# Changing a nanobody against holo-[acyl-carrier-protein] synthase

The target was holo-[acyl-carrier-protein] synthase from Thiotrichales, or possibly one domain of it. Enzymes of this family activate acyl carrier protein by attaching its phosphopantetheine arm. The site in question was made mostly of β-strands, with a little helix and loop alongside.

Target sequence: MIIGIGVDIAKVSRFEKVLERHGERFVERILHPNEQNRYQTHGQPLSFFAKRYAAKEALSKALGTGIAKGVNFNEIEVRQDENGRPFLVLHESTLEVANKLGVKNLFLSLSDEQEYAIANVVLEG

Starting nanobody (VHH), 115 residues: EVQLVESGGGLVQTGDSLRLSCAASGSRFSLASFAWFRQAPGKQRELVARVYRGGKTEYADFAKVRFTISRDTAKQTVYLQMSSLRPEDTAVYYCAVEGNLRDYWGQGTQVTVSS

Structure prediction before any mutation:
Amino acid sequence: MIIGIGVDIAKVSRFEKVLERHGERFVERILHPNEQNRYQTHGQPLSFFAKRYAAKEALSKALGTGIAKGVNFNEIEVRQDENGRPFLVLHESTLEVANKLGVKNLFLSLSDEQEYAIANVVLEG
Amino acid sequence: EVQLVESGGGLVQTGDSLRLSCAASGSRFSLASFAWFRQAPGKQRELVARVYRGGKTEYADFAKVRFTISRDTAKQTVYLQMSSLRPEDTAVYYCAVEGNLRDYWGQGTQVTVSS
């Protein structure tokens, strides 16, 4: 049974100034530590960041909470399988929120073009 | 759900070998990706090795030559063969498996390498 769906679109350029000005602090607030390590060595850091931001916003919308009430950006990890396909892993209080809602499976789709990143999340119970 | 129990840790001397075992329970062992992580006192947990459900493996630089990850589907067990152990390999070693929603972790097994 589908419990929720969320979509988010993020303009890549909107992060340019904040990452230049407050990069380390802002990255630590938004990215999970595993994502932070990948971000630091990524050849296209703005696109990398925008995709993760869109994914986390889409998840928060699917949960129905937004980034609030125990759902935190840096507790949502975008990971890749051996073929490079992205998927979500939840941690700490964000995982607890999903469990209380009866979420059993997460599905993520990411896409981007030069200016935009889009993410779609489906929750199955 | 998946439950993981590590074993095979202990106190050894520099140059020794150990084989860590991770017994997994769950009907989806063959479909899962498994990893070994370690955490030394005062340090962050770090990846040692991973075996994907397709059989592809991945190793941290420090492990590439000396450690081998493998799985035995019939026994539902994942192994980490460690050779040429050094004092800096001293850590708690954790088995992990990727789930649909979250990672699952064992409780860890202590490996101590004396000089």

Residues are numbered sequentially along each chain, rather than by an antibody scheme. All structures and binding outcomes here were computed, and none was measured. Each variant was compared with the parent sequence, meaning the best design up to that point. At the outset, the nanobody could not be placed reliably on the target.

## 1. N100D

With N100D, in CDR3, predicted affinity was lower, and the starting sequence remained the parent. The change replaced a neutral amide with a negatively charged carboxylate of similar shape. Neither design had a dependable pose, so contacts could not explain the difference.

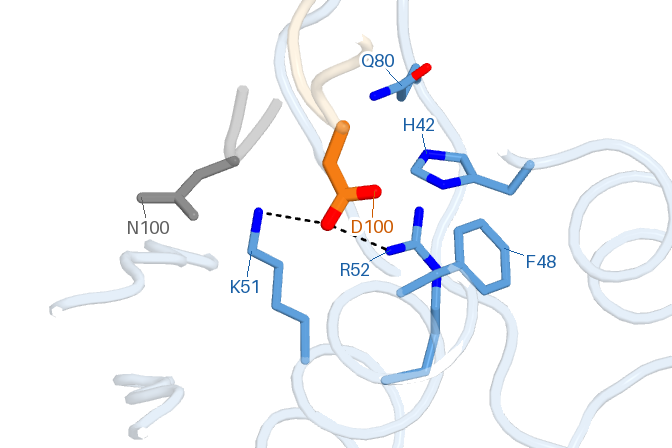
N100D with the old binder overlaid on the new pose, showing the old side chain in gray, the new one in orange and target His42, Phe48, Lys51, Arg52 and Gln80 in blue. These views use one predicted model apiece and draw its polar contacts as dashes; only those that persist from model to model count as bonds in the text.

## 2. F29S

The CDR1 change F29S made the modelled interaction stronger and became part of the parent sequence. The nanobody now took up a defined position, although its Ser29 had no lasting contact with the target. The benefit was therefore probably indirect: replacing a bulky aromatic ring with a small polar group may have let the loop sit more comfortably.

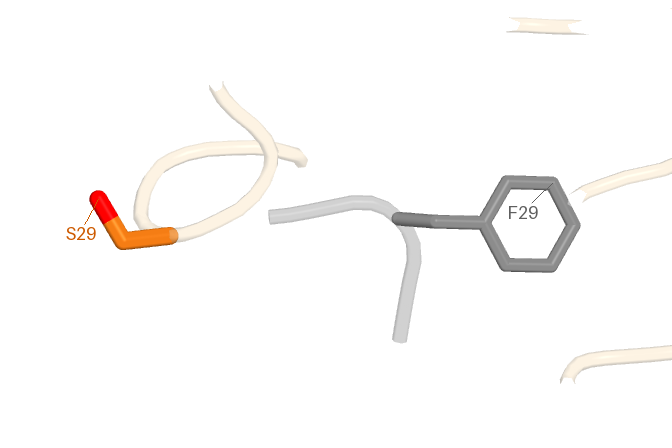
F29S with the old binder overlaid on the new pose, with no target residue near enough to be drawn.

## 3. D103Y

The variant carrying D103Y, in CDR3, was predicted to bind far worse and was dropped. In the parent, binder Asp103 formed a salt bridge with Arg79 on a target strand. With tyrosine there, the pose became uncertain. A large, neutral ring cannot supply the countercharge to an arginine, which suggested that the ion pair helped hold the nanobody in place.

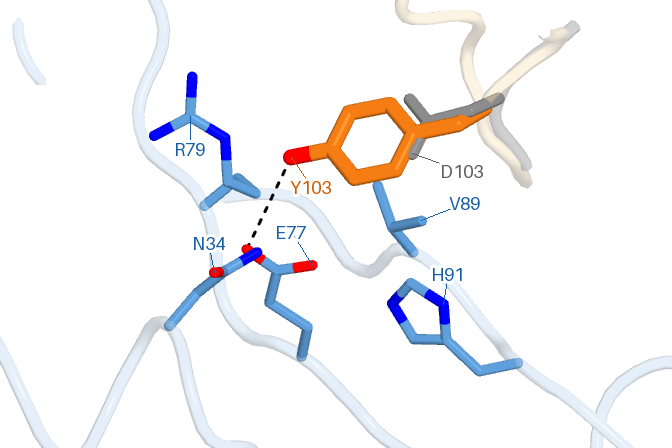
D103Y beside target Asn34, Glu77, Arg79, Val89 and His91.

## 4. K56E

Predicted affinity fell with K56E, in CDR2, so the parent kept its lysine. Binder Lys56 had only grazed Glu82 in a target loop, yet the glutamate variant had no reliable placement. Charges act at a distance, and putting one carboxylate near another may have introduced repulsion.

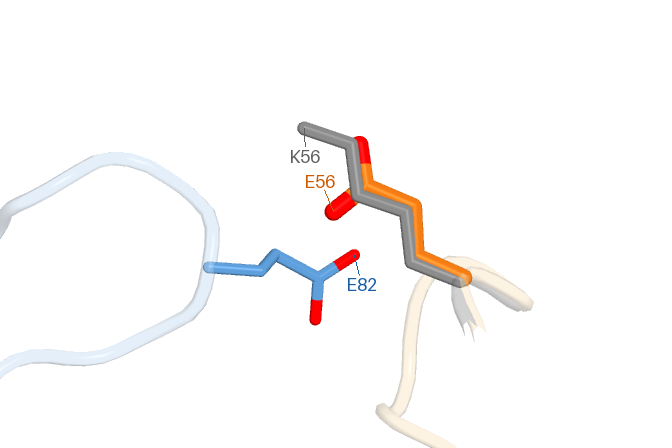
K56E beside target Glu82.

## 5. N100V

N100V weakened the modelled interaction greatly and was not kept. In the parent, the side chain of binder Asn100 lay against target Leu106 and hydrogen-bonded to its backbone. The valine variant lost its well-defined pose. An asparagine amide can donate a hydrogen bond, whereas neither valine nor the aspartate tried earlier can, so the missing donor was a plausible reason for both results.

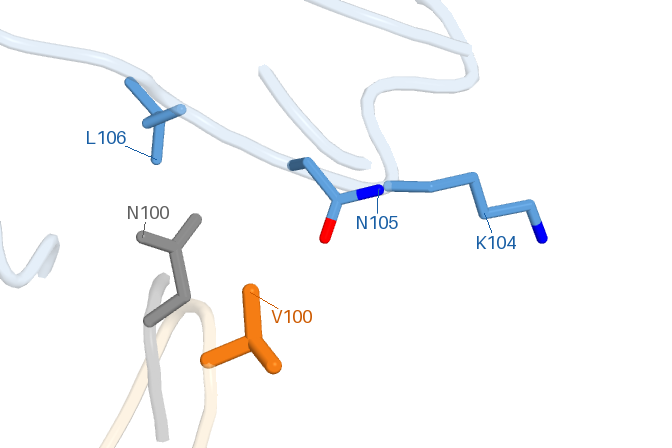
N100V beside target Lys104, Asn105 and Leu106.

## 6. L101D

With L101D, in CDR3, the nanobody was predicted to bind much worse, and the parent stood. Binder Leu101 had nestled among target Leu90, Leu95, Val103 and Leu106, while its main chain hydrogen-bonded to that of Leu90. No trustworthy pose remained with aspartate. Burying a carboxylate among hydrophobic side chains strips away its water without offering a partner, which probably made this pocket inhospitable.

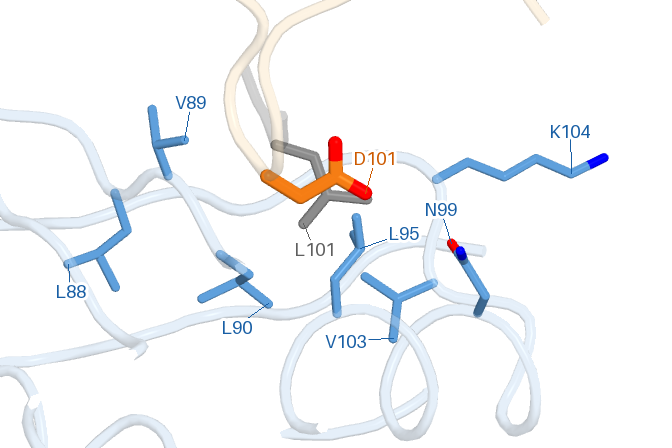
L101D with the variant overlaid on the earlier design's pose, beside target Leu88, Val89, Leu90, Leu95, Asn99, Val103 and Lys104.

## 7. G54S

G54S, in CDR2, raised predicted affinity and was carried forward. Binder Gly54 had hydrogen-bonded to target Glu82 through its backbone, and Ser54 made the bond through its side chain. A hydroxyl is a good donor to a carboxylate and may have reached it with better geometry.

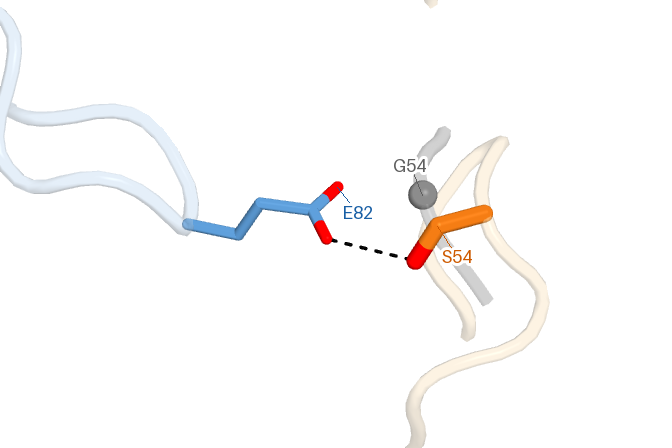
G54S beside target Glu82.

## 8. G99T

The CDR3 change G99T left predicted affinity about the same and was not adopted. Like the glycine before it, binder Thr99 only brushed target Phe87 and Val89. Nearby, binder Glu98 came to rest against target Phe87, and binder Asn100 gained a main-chain hydrogen bond with target Leu106. These additions brought no clear benefit, a reminder that extra contacts need not mean a better design.

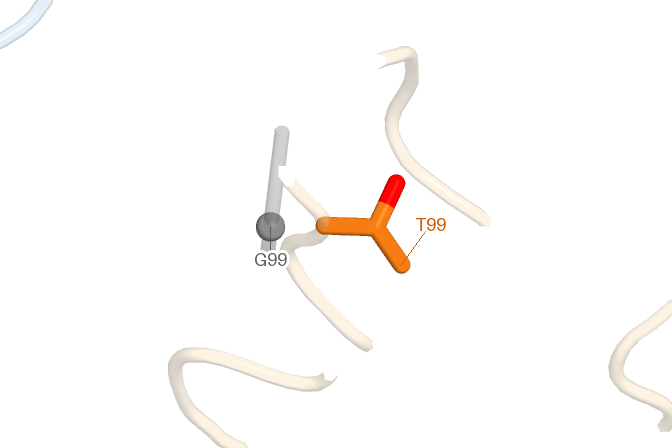
G99T, with no target residue close enough to appear.

## 9. A32Q

The modelled interaction was essentially unchanged by A32Q, in CDR1, and the parent retained alanine. Binder Ala32 had made no consistent contact, whereas the longer glutamine reached the ring of target Phe87. Touching that ring was apparently not enough by itself.

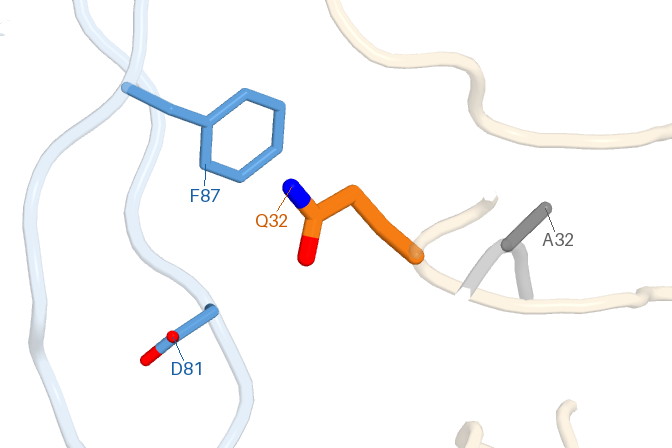
A32Q beside target Asp81 and Phe87.

## 10. A32K

The A32K variant was predicted to bind better and became the parent sequence. Where alanine had fallen short, binder Lys32 lay against target Phe87, and binder Leu101 also picked up contact with target Asn105. Because glutamine had reached the same ring without benefit, lysine's longer hydrocarbon chain or its positive charge may have made the difference. The charge would suit the neighbouring target Asp81, although no salt bridge appeared in this model.

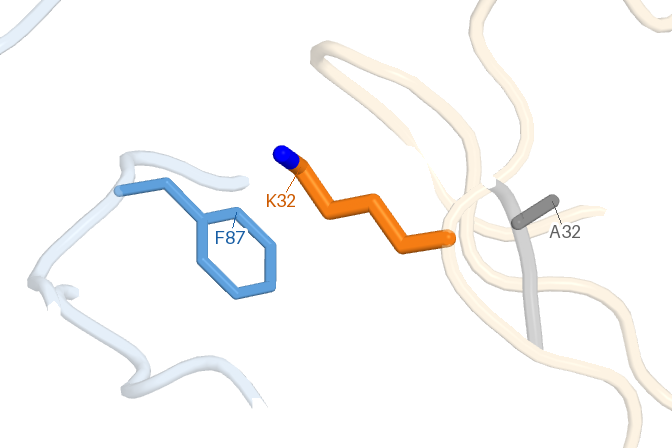
A32K beside target Phe87.

## 11. K32P

Predicted affinity dropped sharply with K32P, so lysine stayed. Binder Pro32 lost the contact with target Phe87, and the CDR3 contacts shifted. Binder Leu101 left target Lys104 and Asn105 for Leu90 and Leu95, while binder Asn100 settled against target Leu106. Proline lacks lysine's reach and charge, and it also constrains the backbone, so it may have disturbed the loops as well as removing a contact.

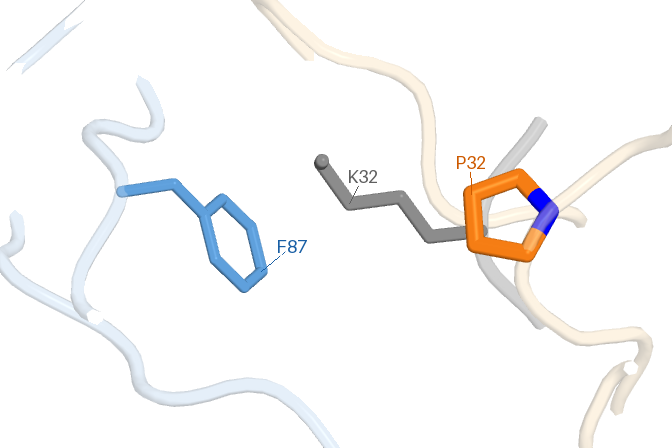
K32P beside target Phe87.

## 12. K56F/R102K

Together, K56F/R102K, in CDR2 and CDR3, made the modelled interaction far weaker, and neither change was kept. Binder Phe56 skimmed target Glu82 as lysine had, and binder Lys102 leaned on target Leu95 as arginine had. Binder Leu101 lost its contact with target Asn105. So small a shift did not explain so large a decline, and the effect could not be assigned to either change alone.

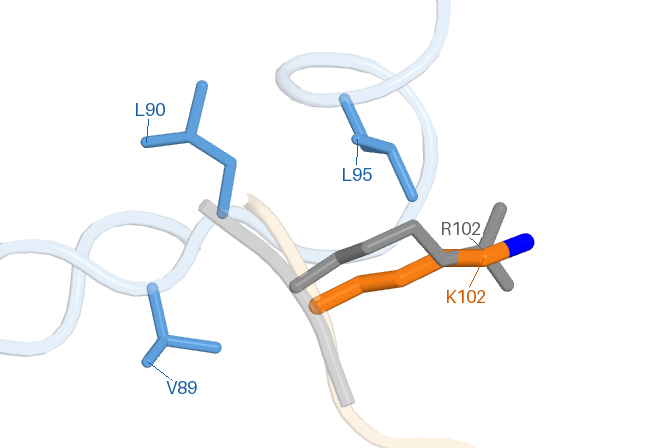
R102K beside target Val89, Leu90 and Leu95.

## 13. S30G

S30G, in CDR1, made no appreciable difference to predicted affinity, and the parent was left as it was. Binder Ser30 had been in marginal contact with target Asn105, and glycine made no persistent contact at all. The serine side chain seemed to contribute little.

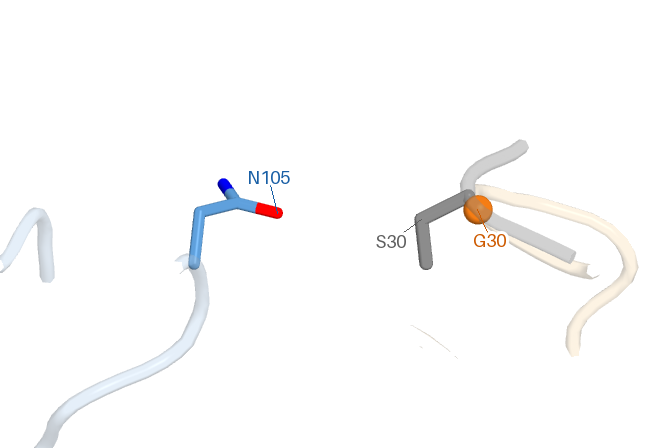
S30G beside target Asn105.

## 14. D103F

The nanobody with D103F was predicted to bind far worse and was set aside. Binder Phe103 rested against target Arg79, Val89 and His91, but the aspartate's salt bridge was gone. Binder Arg50 now sat close to target Arg79, bringing like charges together, and binder Asn100 lost contact with target Asn105. Aromatic packing was apparently a poor substitute for balancing the arginine's charge.

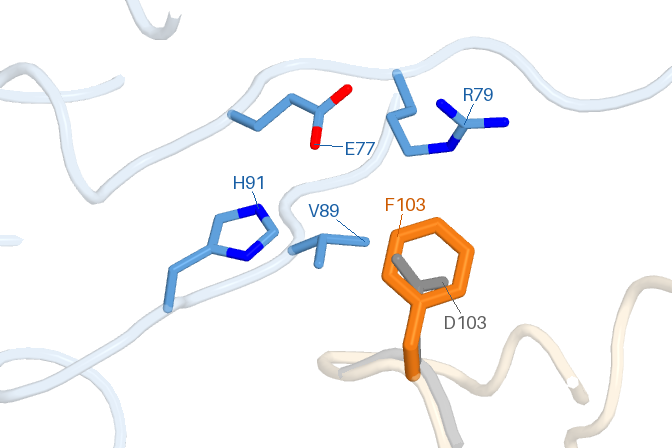
D103F beside target Glu77, Arg79, Val89 and His91.

## 15. D103Q

D103Q gave a much lower predicted affinity, so the parent kept aspartate. Binder Gln103 still reached target Arg79, with a neutral hydrogen bond replacing the salt bridge. Binder Lys56 gained a hydrogen bond to the backbone of target Glu82, and binder Leu101 gained contact with target Leu95, but these did not compensate. Taken with tyrosine and phenylalanine, this pointed to the negative charge as the feature that mattered.

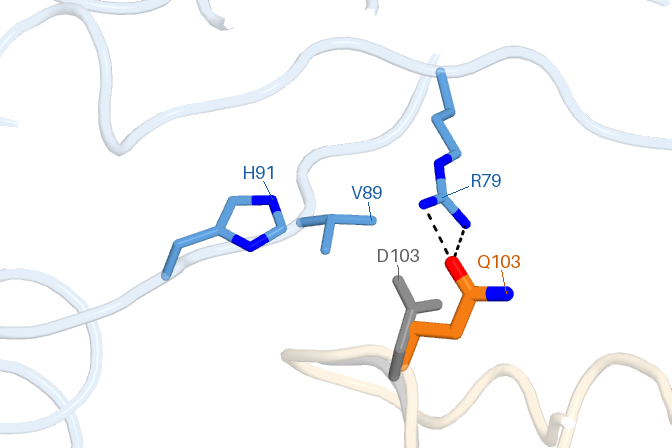
D103Q beside target Arg79, Val89 and His91.

## 16. S30G/G99T

With S30G/G99T, the modelled interaction grew stronger, and both changes entered the parent sequence. In place of serine's marginal contact, binder Gly30 hydrogen-bonded through its backbone to target Asn105. Binder Thr99 lightly touched target Leu88 and Val89, in addition to the Phe87 that glycine had brushed.

Elsewhere, binder Ser29 gained a hydrogen bond to target Asn105, binder Lys32 formed a salt bridge with target Asp81, and binder Asn100 paired its main chain with that of target Leu106. Binder Leu101 gave up its contact with target Asn105.

Neither change had helped alone, although G99T had been tried before Lys32 was present. A more flexible CDR1 and a more restrained CDR3 may together have let their neighbours fit better.

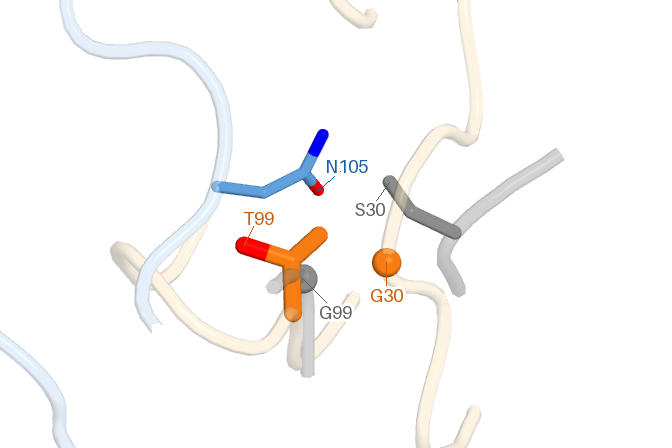
S30G/G99T, with target Asn105 drawn.

## 17. S54I/D103R

Predicted affinity was far lower with S54I/D103R, and the pair was discarded. In the parent, binder Ser54 hydrogen-bonded to target Glu82 and binder Asp103 paired with target Arg79. The variant could not be positioned with any certainty. Isoleucine has no hydroxyl to offer, and arginine would face another positive charge. Earlier results made D103R a likely contributor, but the two effects were not separated.

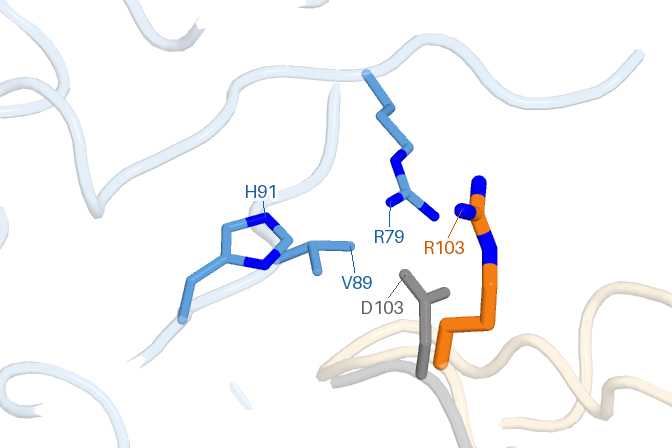
D103R with the variant overlaid on the earlier design's pose, beside target Arg79, Val89 and His91.

## The resulting design

The best design overall was variant 16, which carried F29S/S30G/A32K/G54S/G99T. It was predicted to bind far better than the starting nanobody, and its interface was modelled with confidence.

Final sequence: EVQLVESGGGLVQTGDSLRLSCAASGSRSGLKSFAWFRQAPGKQRELVARVYRSGKTEYADFAKVRFTISRDTAKQTVYLQMSSLRPEDTAVYYCAVETNLRDYWGQGTQVTVSS

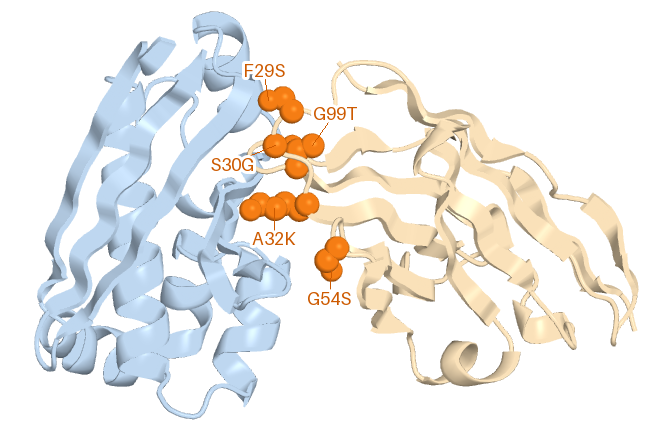
The whole final complex, with the target in pale blue, the binder in pale orange and the side chains that differ from the start as orange spheres.

## What the predictions favor at this site

The predictions favored a CDR3 that combined charge pairing with a hydrophobic anchor. Target Arg79 called for negative partners, supplied by binder Asp103 and Glu98. The pocket of target Leu90, Leu95, Val103 and Leu106 suited the nonpolar binder Leu101, with binder Arg102 resting on target Leu95. Binder Asn100 offered an amide to the backbone of target Leu106, and main-chain hydrogen bonds from positions 100 and 101 completed this core.

Around it, the favored choices were small residues at binder positions 29 and 30 to hydrogen-bond with target Asn105, with Gly30 helping only alongside Thr99. Binder position 32 did best with a long, positive side chain that could reach both Phe87 and Asp81 of the target. Target Glu82 was met by the hydroxyl of binder Ser54 and the ring of binder Tyr52.

The predictions argued against removing the negative charge at binder position 103, putting a carboxylate at 101 or 56, giving up the amide at 100, and placing proline at 32 or phenylalanine at 29. Additional contacts did not make up for losing the aspartate's salt bridge to target Arg79.